# Reading a nanobody interface on a RimJ/RimL acetyltransferase

Our target is a RimJ/RimL family N-acetyltransferase from Bacillaceae, or possibly one domain of it.

Target sequence: MNLNLSTERLHLRPFNPSDAPRVQILANDPRIAETTLNIPYPYSLDDAKSWIDRHSTFIENGEIYPFAIVIRDTNEFVGAISIRPEYRHKRGEIAYWIGQKFWNKGYMTEAAERVVQFGFETLELHKIWGMSLTFNPASGKVLTKVGMTKEGTLREHFYKDGKFLNVDMFGMSKSE

Starting nanobody: EVQLVESGGGLVQAGGSLRLSCVASGIGASIDYMAWYRQPPGNERDWVATIAEDDEFYADSVKGRFTVSRDNAKNTLYLQMNSLEPEDTATYYCWDMIEEIWGQGTLVTVSS

In silico complex, binder last:
């Protein structure tokens, strides 16, 4: 399975341990933490190292395929996107974040389009879906731009930092 | 403004050694999260080594031959290059991972 994907401006590749400092620097941002479910603040170098260390097992078992988002021209790591397949139901969930300095440049949409293609063509999935916190409509716009439709809102579905959070659900099927 | 100035490049015989320096200066300059890259003639810029807090990371092609280090008193990053090969010929750049600033580069030529 080829996990080295390309777009016009990006390389999407597996992480390696040397990515940990850049992951830590970019993810250690309260604006990243408050708009994601799984990224704490503060986010330490050890948090990044521990997360990356689990990837080989995830990939070997087909549980999650994490991709480092790298700008072609500068070789800069800017964020992460993953797909989690559920082969029993032929569907996959994408989840992503990008460093605040790289927001509003179309990078996340470009990466997400490529990972959706990977999910349909390489993983042979039928449906790709994602979630966005309702108070963060910018994340939902990425999902809409890649071709997903909002399918509903789950009220108080997640608990984080003493708060219950609403999420919008988005999805697209392979023939759409 | 943070500025990075590399030095120590030059011509060296295969099997030789060279030490590169990168001096960080300016308001807010720090060497806690720094990397070395290299750009071989006619090629893209490749990652070489990173130092982040107490951790060091190396590309497979240089592991065991190159060592990254720092001198906080001089605000200087070093790259010790041993057992040099002609394939190590490149312009070497230091990069401040936090400020996202590149140095001007220093040329290393390894002759056979």
């Amino acid at each position: 399975m080829n996990l080295n994907l390309s777009t016009e401006r990006l390389h999407l590749r597996p992480f390696n341990p040397s990515d940990a400092p850049r992951v830590q620097i970019l993810a250690n941002d309260p604006r990243i933490a408050e708009t994601t479910l799984n990224i704490p603040y503060p986010y330490s170098l050890d948090d990044a190292k521990s997360w990356i260390d689990r990837h080989s097992t995830f990939i070997e078992n087909g549980e999650i395929y994490p991709f480092a988002i790298v700008i072609r021209d500068t070789n800069e790591f800017v964020g992460a996107i993953s797909i989690r397949p559920e082969y029993r139901h032929k569907r996959g969930e994408i989840a992503y974040w990008i460093g605040q300095k790289f927001w509003n440049k179309g990078y996340m949409t470009e990466a997400a389009e490529r990972v959706v293609q990977f999910g349909f063509e390489t993983l042979e999935l039928h449906k790709i879906w994602g979630m966005s916190l309702t108070f963060n409509p910018a994340s939902g716009k990425v999902l809409t731009k890649v071709g997903m439709t909002k399918e509903g809102t789950l009220r108080e579905h997640f608990y984080k930092d003493g708060k219950f959070l609403n999420v919008d659900m988005f999805g697209m099927s392979k023939s759409e | 403004e943070v500025q990075l100035v590399e030095s120590g490049g030059g011509l060296v015989q295969a099997g030789g050694s060279l030490r590169l320096s990168c001096v960080a200066s300016g308001i807010g300059a720090s060497i806690d999260y720094m990397a070395w890259y290299r750009q071989p003639p006619g090629n893209e810029r490749d990652w070489v080594a990173t130092i982040a807090e107490d951790d060091e990371f190396y590309a497979d092609s240089v592991k065991g031959r190159f060592t990254v280090s720092r001198d906080n008193a001089k605000n200087t990053l070093y790259l010790q290059m041993n057992s040099l090969e002609p394939e190590d010929t490149a312009t070497y750049y230091c990069w401040d991972m936090i400020e996202e600033i590149w140095g001007q580069g220093t040329l290393v030529t390894v002759s056979s």

Every structure and outcome here is a computed prediction, with no affinity measurement behind it. Numbering runs sequentially along each chain.

The nanobody sits on a mostly helical patch. Its Y33 (CDR1), T50, A52 and F57 (CDR2) and M97 (CDR3) gather around target P21, while framework W47 rests on target S18. At the edges, binder D55 forms a salt bridge with target K49, and binder E100 pairs with target R22 and K101.

Each step mutates the nanobody and is compared with the parent sequence, the best design so far.

## Step 1: F57W + I98R

F57 lies against target P17, S18 and P21, and I98 in CDR3 against target I25. How would binding shift with F57W + I98R?

Prediction: It would probably strengthen, and this becomes the parent sequence. W57 keeps the packing and adds a hydrogen bond to the P17 backbone, while R98 still leans on I25. Tryptophan's ring NH, which phenylalanine lacks, may explain the gain, though neither mutation is tested alone.

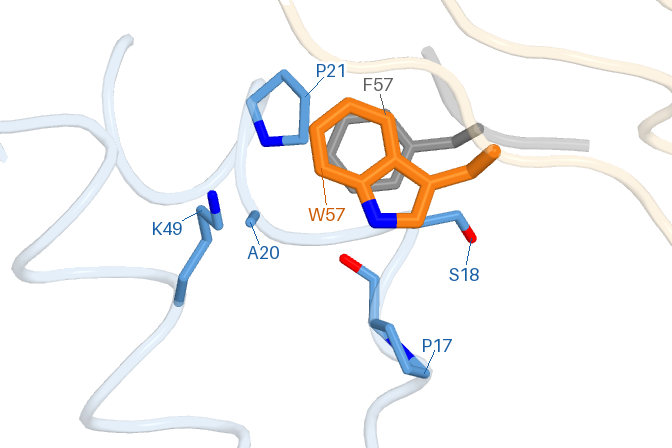
F57W beside target P17, S18, P21 and K49, with the old side chain gray, the new one orange and target residues blue. Only one of the repeated predictions is pictured each time, with dashes for its possible hydrogen bonds; a bond that most other predictions lack is treated as absent in the text.

## Step 2: D55N + W57L + E100F

D55 and E100 make the edge salt bridges, and W57 covers target P17, S18 and P21. Would D55N + W57L + E100F bind any differently from the parent sequence?

Prediction: Yes, far more weakly, so the parent stays. The variant finds no reliable placement. Removing both charges and the indole ring together probably costs too much.

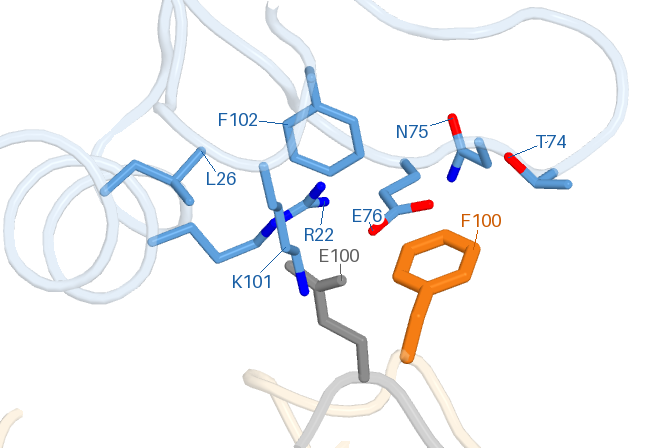
E100F with target R22, E76 and K101.

## Step 3: Y33H + A52V + W95H + R98H

Y33 touches target P21 and I25 and hydrogen-bonds to Q24. A52 meets P21, W95 in CDR3 meets R22 and E76, and R98 meets I25. After Y33H + A52V + W95H + R98H, does binding go down?

Prediction: Yes, sharply, and the mutations are dropped. No dependable pose emerges. Histidine may be too short to replace Y33, but the blame cannot be divided.

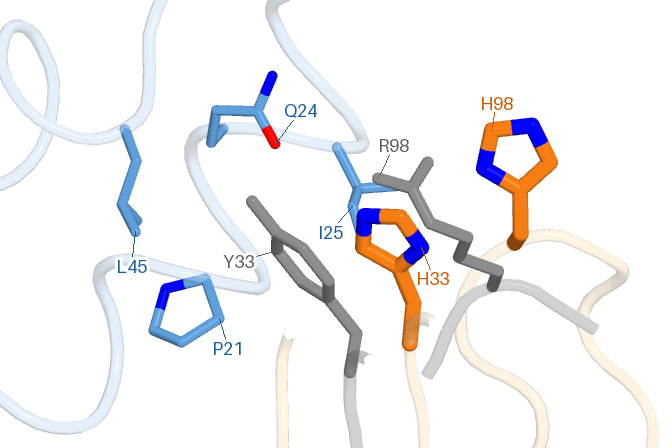
Y33H and R98H near target P21, Q24 and I25.

## Step 4: D55W

D55, in CDR2, pairs with target K49. What would happen to binding with D55W?

Prediction: It would probably strengthen, giving a new parent sequence. W55 packs against K49, as W57 now does too, while binder W95 loses touch with target R22 and E76. Lysine's long hydrocarbon stem can support an aromatic ring, which plausibly makes up for the lost salt bridge.

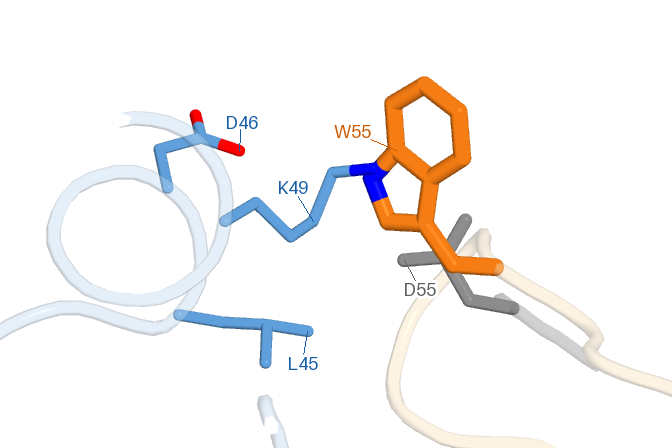
D55W beside target L45, D46 and K49.

## Step 5: M97F + R98K

M97 rests on target P21 and R22, and R98 on I25. Would M97F + R98K change how the nanobody binds?

Prediction: Yes, it would bind much more weakly, and the parent stands. F97 keeps the same partners, but K98 only grazes I25. Binder Y33 gains target L45, and W57 gains A20. These modest changes do not explain so large a drop.

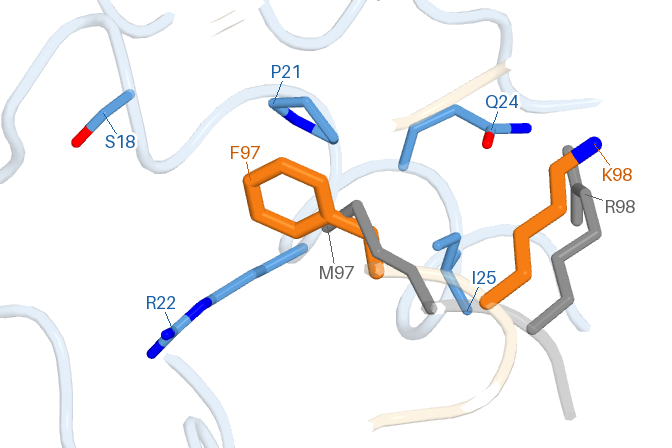
M97F and R98K with target P21, R22 and I25.

## Step 6: Y33V + E53P + R98H + E100F

Y33 contacts target P21, Q24 and I25, and E53 in CDR2 contacts L45. R98 lies on I25, while E100 bridges to R22 and K101. Does binding fall after Y33V + E53P + R98H + E100F?

Prediction: Yes, steeply, so nothing carries forward. The complex cannot be placed with confidence. Losing the tyrosine and the salt bridges could contribute, as could proline's constraint on the loop.

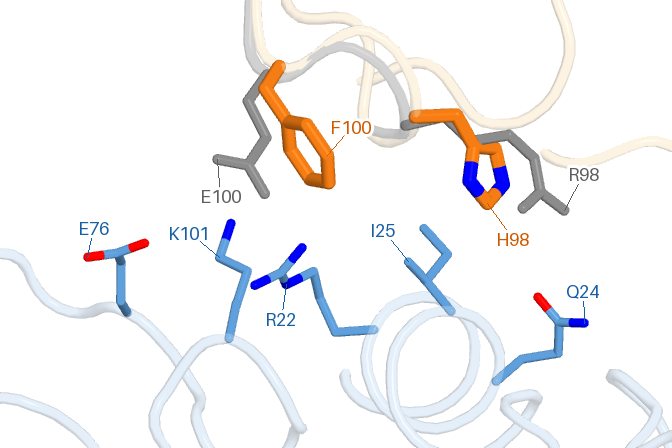
E100F and R98H overlaid on the parent's pose, near target R22, I25, E76 and K101.

## Step 7: T50V + W55D + M97F + R98K

T50 only brushes target P21, and W55 lies on K49. M97 touches P21 and R22, and R98 touches I25. Which way would T50V + W55D + M97F + R98K move binding?

Prediction: It would probably strengthen, and all four enter the parent sequence. V50 packs on S18 and P21, and D55 regains its K49 salt bridge, despite the like charge of target D46 nearby. F97 and K98 sit much as in step 5. Framework Y37 now hydrogen-bonds to S18 and W47 reaches P17, while A52 leaves P21 and W57 leaves S18.

The same CDR3 pair fares badly in step 5, so the difference lies with T50V, W55D or both. Replacing threonine's hydroxyl with a methyl plausibly suits the nonpolar proline ring.

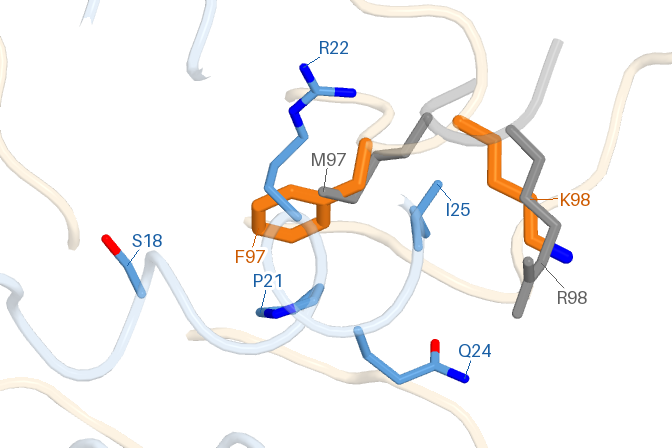
M97F and R98K beside target S18, P21, R22 and I25.

## Step 8: I31V + W95K + E99R

I31 in CDR1, and W95 and E99 in CDR3, have no lasting target contact in this parent. Would I31V + W95K + E99R make any difference to binding?

Prediction: Yes, it would be stronger, and the parent sequence takes all three. The new residues make no lasting contact either. F97 even loses target R22, and E100 its bridge to K101. The contacts do not explain the gain, which may come from loop shape or overall charge.

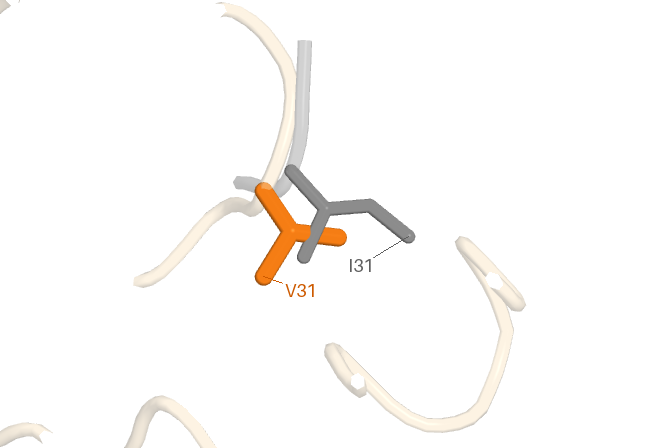
I31V, with no target residue close enough to draw.

## Step 9: A52F + F97L

A52 skims target L45, and F97 sits on P21. After A52F + F97L, is binding lower?

Prediction: Yes, far lower, and the parent is kept. There is no trustworthy pose. Phenylalanine may crowd position 52, and leucine offers proline no flat aromatic face.

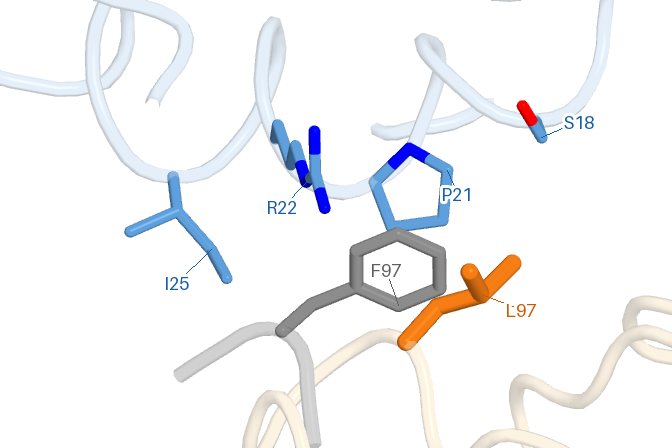
F97L near target P21, R22 and I25.

## Step 10: W57D + K98W

W57 hydrogen-bonds to the target's P17 backbone and packs on P17, P21, L45 and K49. K98 hardly reaches I25. How would binding respond to W57D + K98W?

Prediction: It would likely weaken greatly, so both are discarded. The pose becomes uncertain. A small, charged aspartate seems a poor cover for this largely nonpolar surface, though W98 may also contribute.

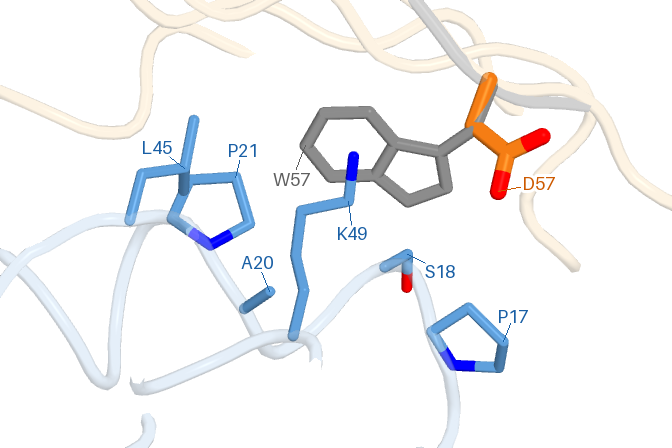
W57D overlaid on the parent's pose, with target P17, P21, L45 and K49.

## Step 11: K98L + E100L

K98 grazes target I25. E100 lies against R22 and E76, attracted by the first and sharing the charge of the second. Would K98L + E100L bind differently from the parent?

Prediction: Yes, far more weakly, and the parent remains. L98 packs on I25, L100 on R22 and E76, and F97 regains R22. The salt bridge is gone, however, and added packing apparently cannot replace it.

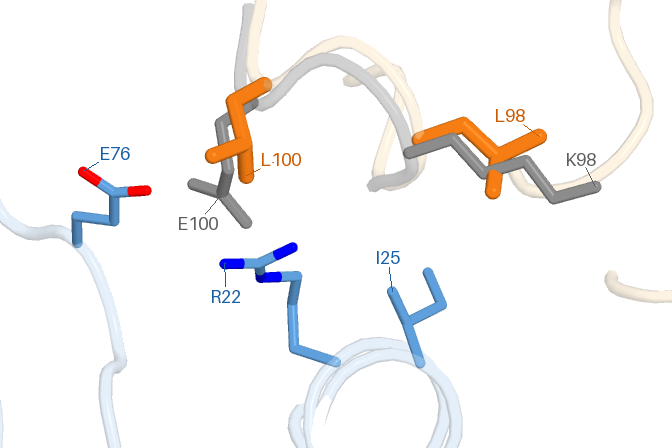
E100L and K98L with target R22, I25 and E76.

## Step 12: Y33I + A52L

Y33 covers target P21 and I25 and hydrogen-bonds to Q24, while A52 just reaches L45. Does Y33I + A52L reduce binding?

Prediction: Yes, severely, so neither is kept. No convincing placement appears. Isoleucine lacks both ring and hydroxyl, and leucine may be too bulky at 52.

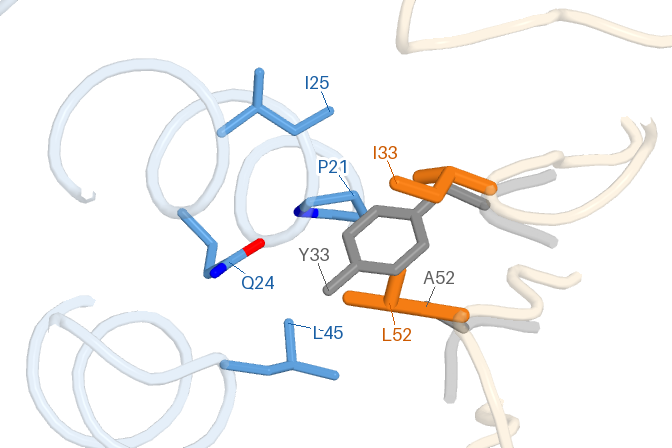
Y33I and A52L near target P21, Q24, I25 and L45.

## Step 13: E56T + K95W + F97M

E56 in CDR2 and K95 have no steady target partner, and F97 lies on P21. How would binding shift with E56T + K95W + F97M?

Prediction: It would likely weaken, leaving the parent in place. T56 stays out of contact, W95 packs on target R22 and E76, and M97 trades P21 for packing and a backbone hydrogen bond with R22. Contacts appear elsewhere too, but binder Y37 loses S18 and W47 loses P17. Those framework contacts may matter more than the ones gained.

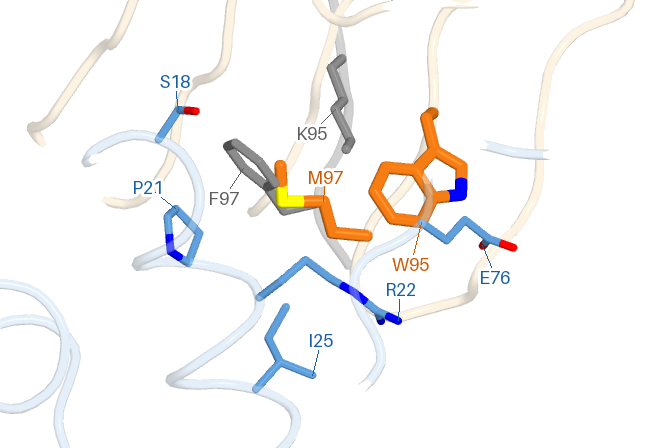
F97M and K95W with target P21, R22 and E76.

## Step 14: Y33F + E53R

Y33 packs on target P21 and I25 and hydrogen-bonds to Q24, and E53 packs on L45. Would Y33F + E53R alter binding?

Prediction: Yes, it would be weaker, and the parent holds. F33 preserves the packing but cannot make the hydrogen bond, while R53 only brushes Q24 and L45. Either loss could account for the decline.

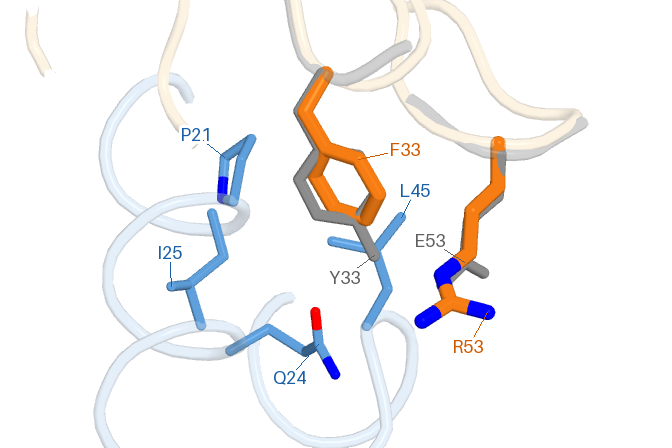
Y33F and E53R beside target P21, Q24, I25 and L45.

## Step 15: W57F + F97L

W57 spans target P17, P21, L45 and K49, and F97 rests on P21. After W57F + F97L, does binding drop?

Prediction: Yes, by a lot, and the variant is set aside. The nanobody shifts, leaving F57 on L45 alone. L97 contacts P21, I25 and R22, but Y33 loses P21 and its hydrogen bond to Q24. The original rings probably help hold the whole binder in position.

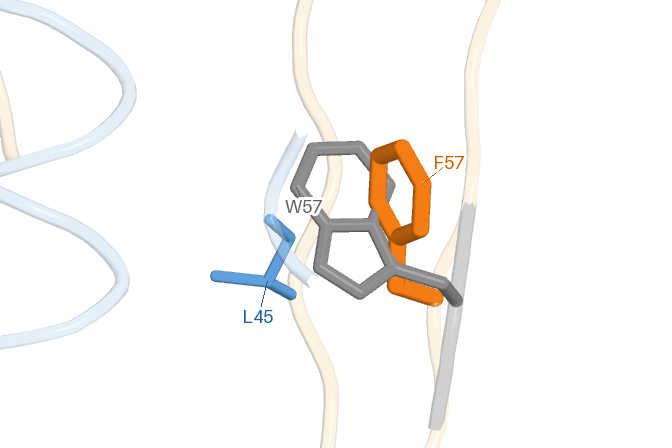
W57F near target L45, with the parent laid onto the variant's pose.

## Step 16: Y33D + V50G + W57N + F97V

All four original residues touch target P21, and Y33 and W57 also make hydrogen bonds. What would Y33D + V50G + W57N + F97V do to binding?

Prediction: It would likely weaken drastically, so the parent is unchanged. No reliable pose forms. Each replacement is smaller, which presumably strips the nonpolar cover from P21.

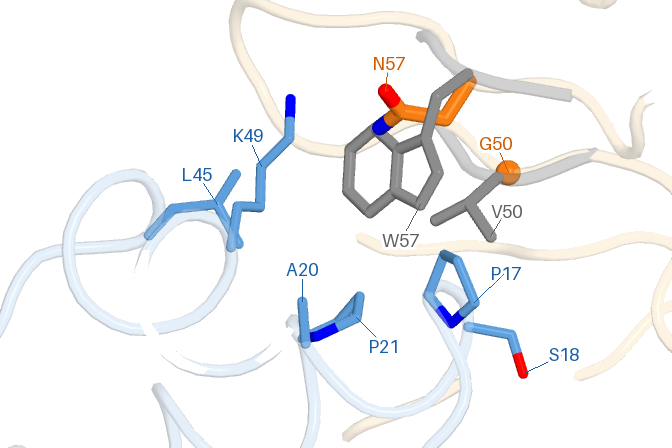
W57N and V50G overlaid on the parent's pose, with target P17, S18 and P21.

## Step 17: V50T + E53G + F97M

V50 touches target S18 and P21, E53 touches L45, and F97 touches P21. Would V50T + E53G + F97M bind any differently?

Prediction: Yes, much more weakly, and it is not adopted. Its placement is uncertain. T50 and M97 both occur in earlier parents, so the cause may be glycine's missing side chain and flexibility, or the combination.

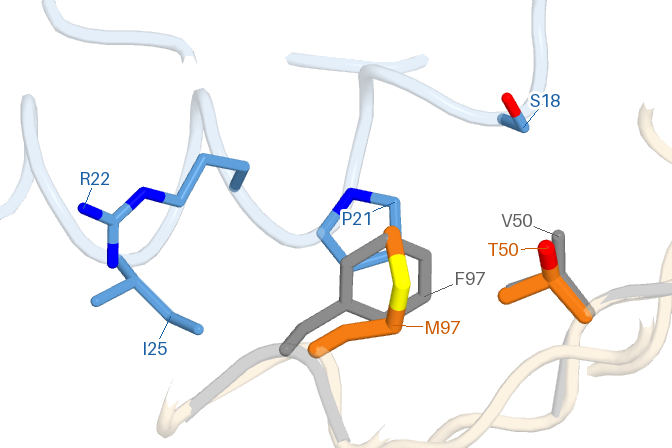
F97M and V50T overlaid on the parent's pose, near target S18, P21 and R22.

## The resulting design

The best design comes from step 8 and carries I31V + T50V + F57W + W95K + M97F + I98K + E99R. It is predicted to bind far better than the start, with a confidently modelled interface.

Final nanobody: EVQLVESGGGLVQAGGSLRLSCVASGIGASVDYMAWYRQPPGNERDWVAVIAEDDEWYADSVKGRFTVSRDNAKNTLYLQMNSLEPEDTATYYCKDFKREIWGQGTLVTVSS

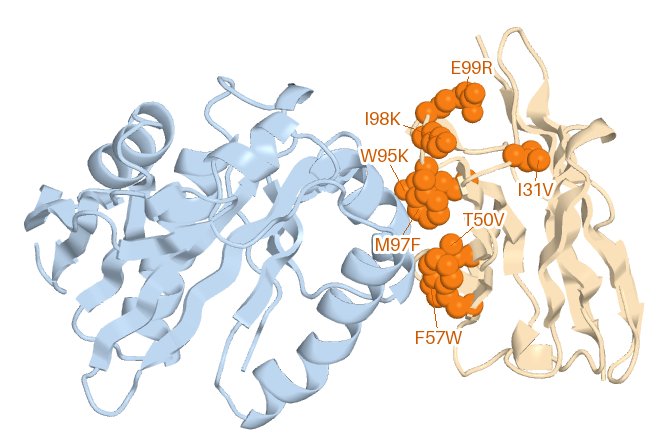
The final complex, with the target pale blue, the binder pale orange and side chains that differ from the start as orange spheres.

## What does this target want?

The predictions favor a nonpolar, largely aromatic cover for target P21, supplied by binder Y33, V50, W57 and F97. Tyrosine at 33 adds a hydrogen bond to target Q24, and tryptophan at 57 adds one to the P17 backbone. Framework Y37 and W47 support the target's P17 and S18 edge, while E53 rests on L45.

At the rim, they favor glutamate at binder position 100, facing target R22. Target K49 accepts aspartate or tryptophan at 55, and F97 with K98 is favored only alongside V50 and D55.

They disfavor variants that shrink the rings at 33 or 57, enlarge A52, put leucine at 97 or remove the charge at 100. These changes all come in combinations, so each warning is an inference.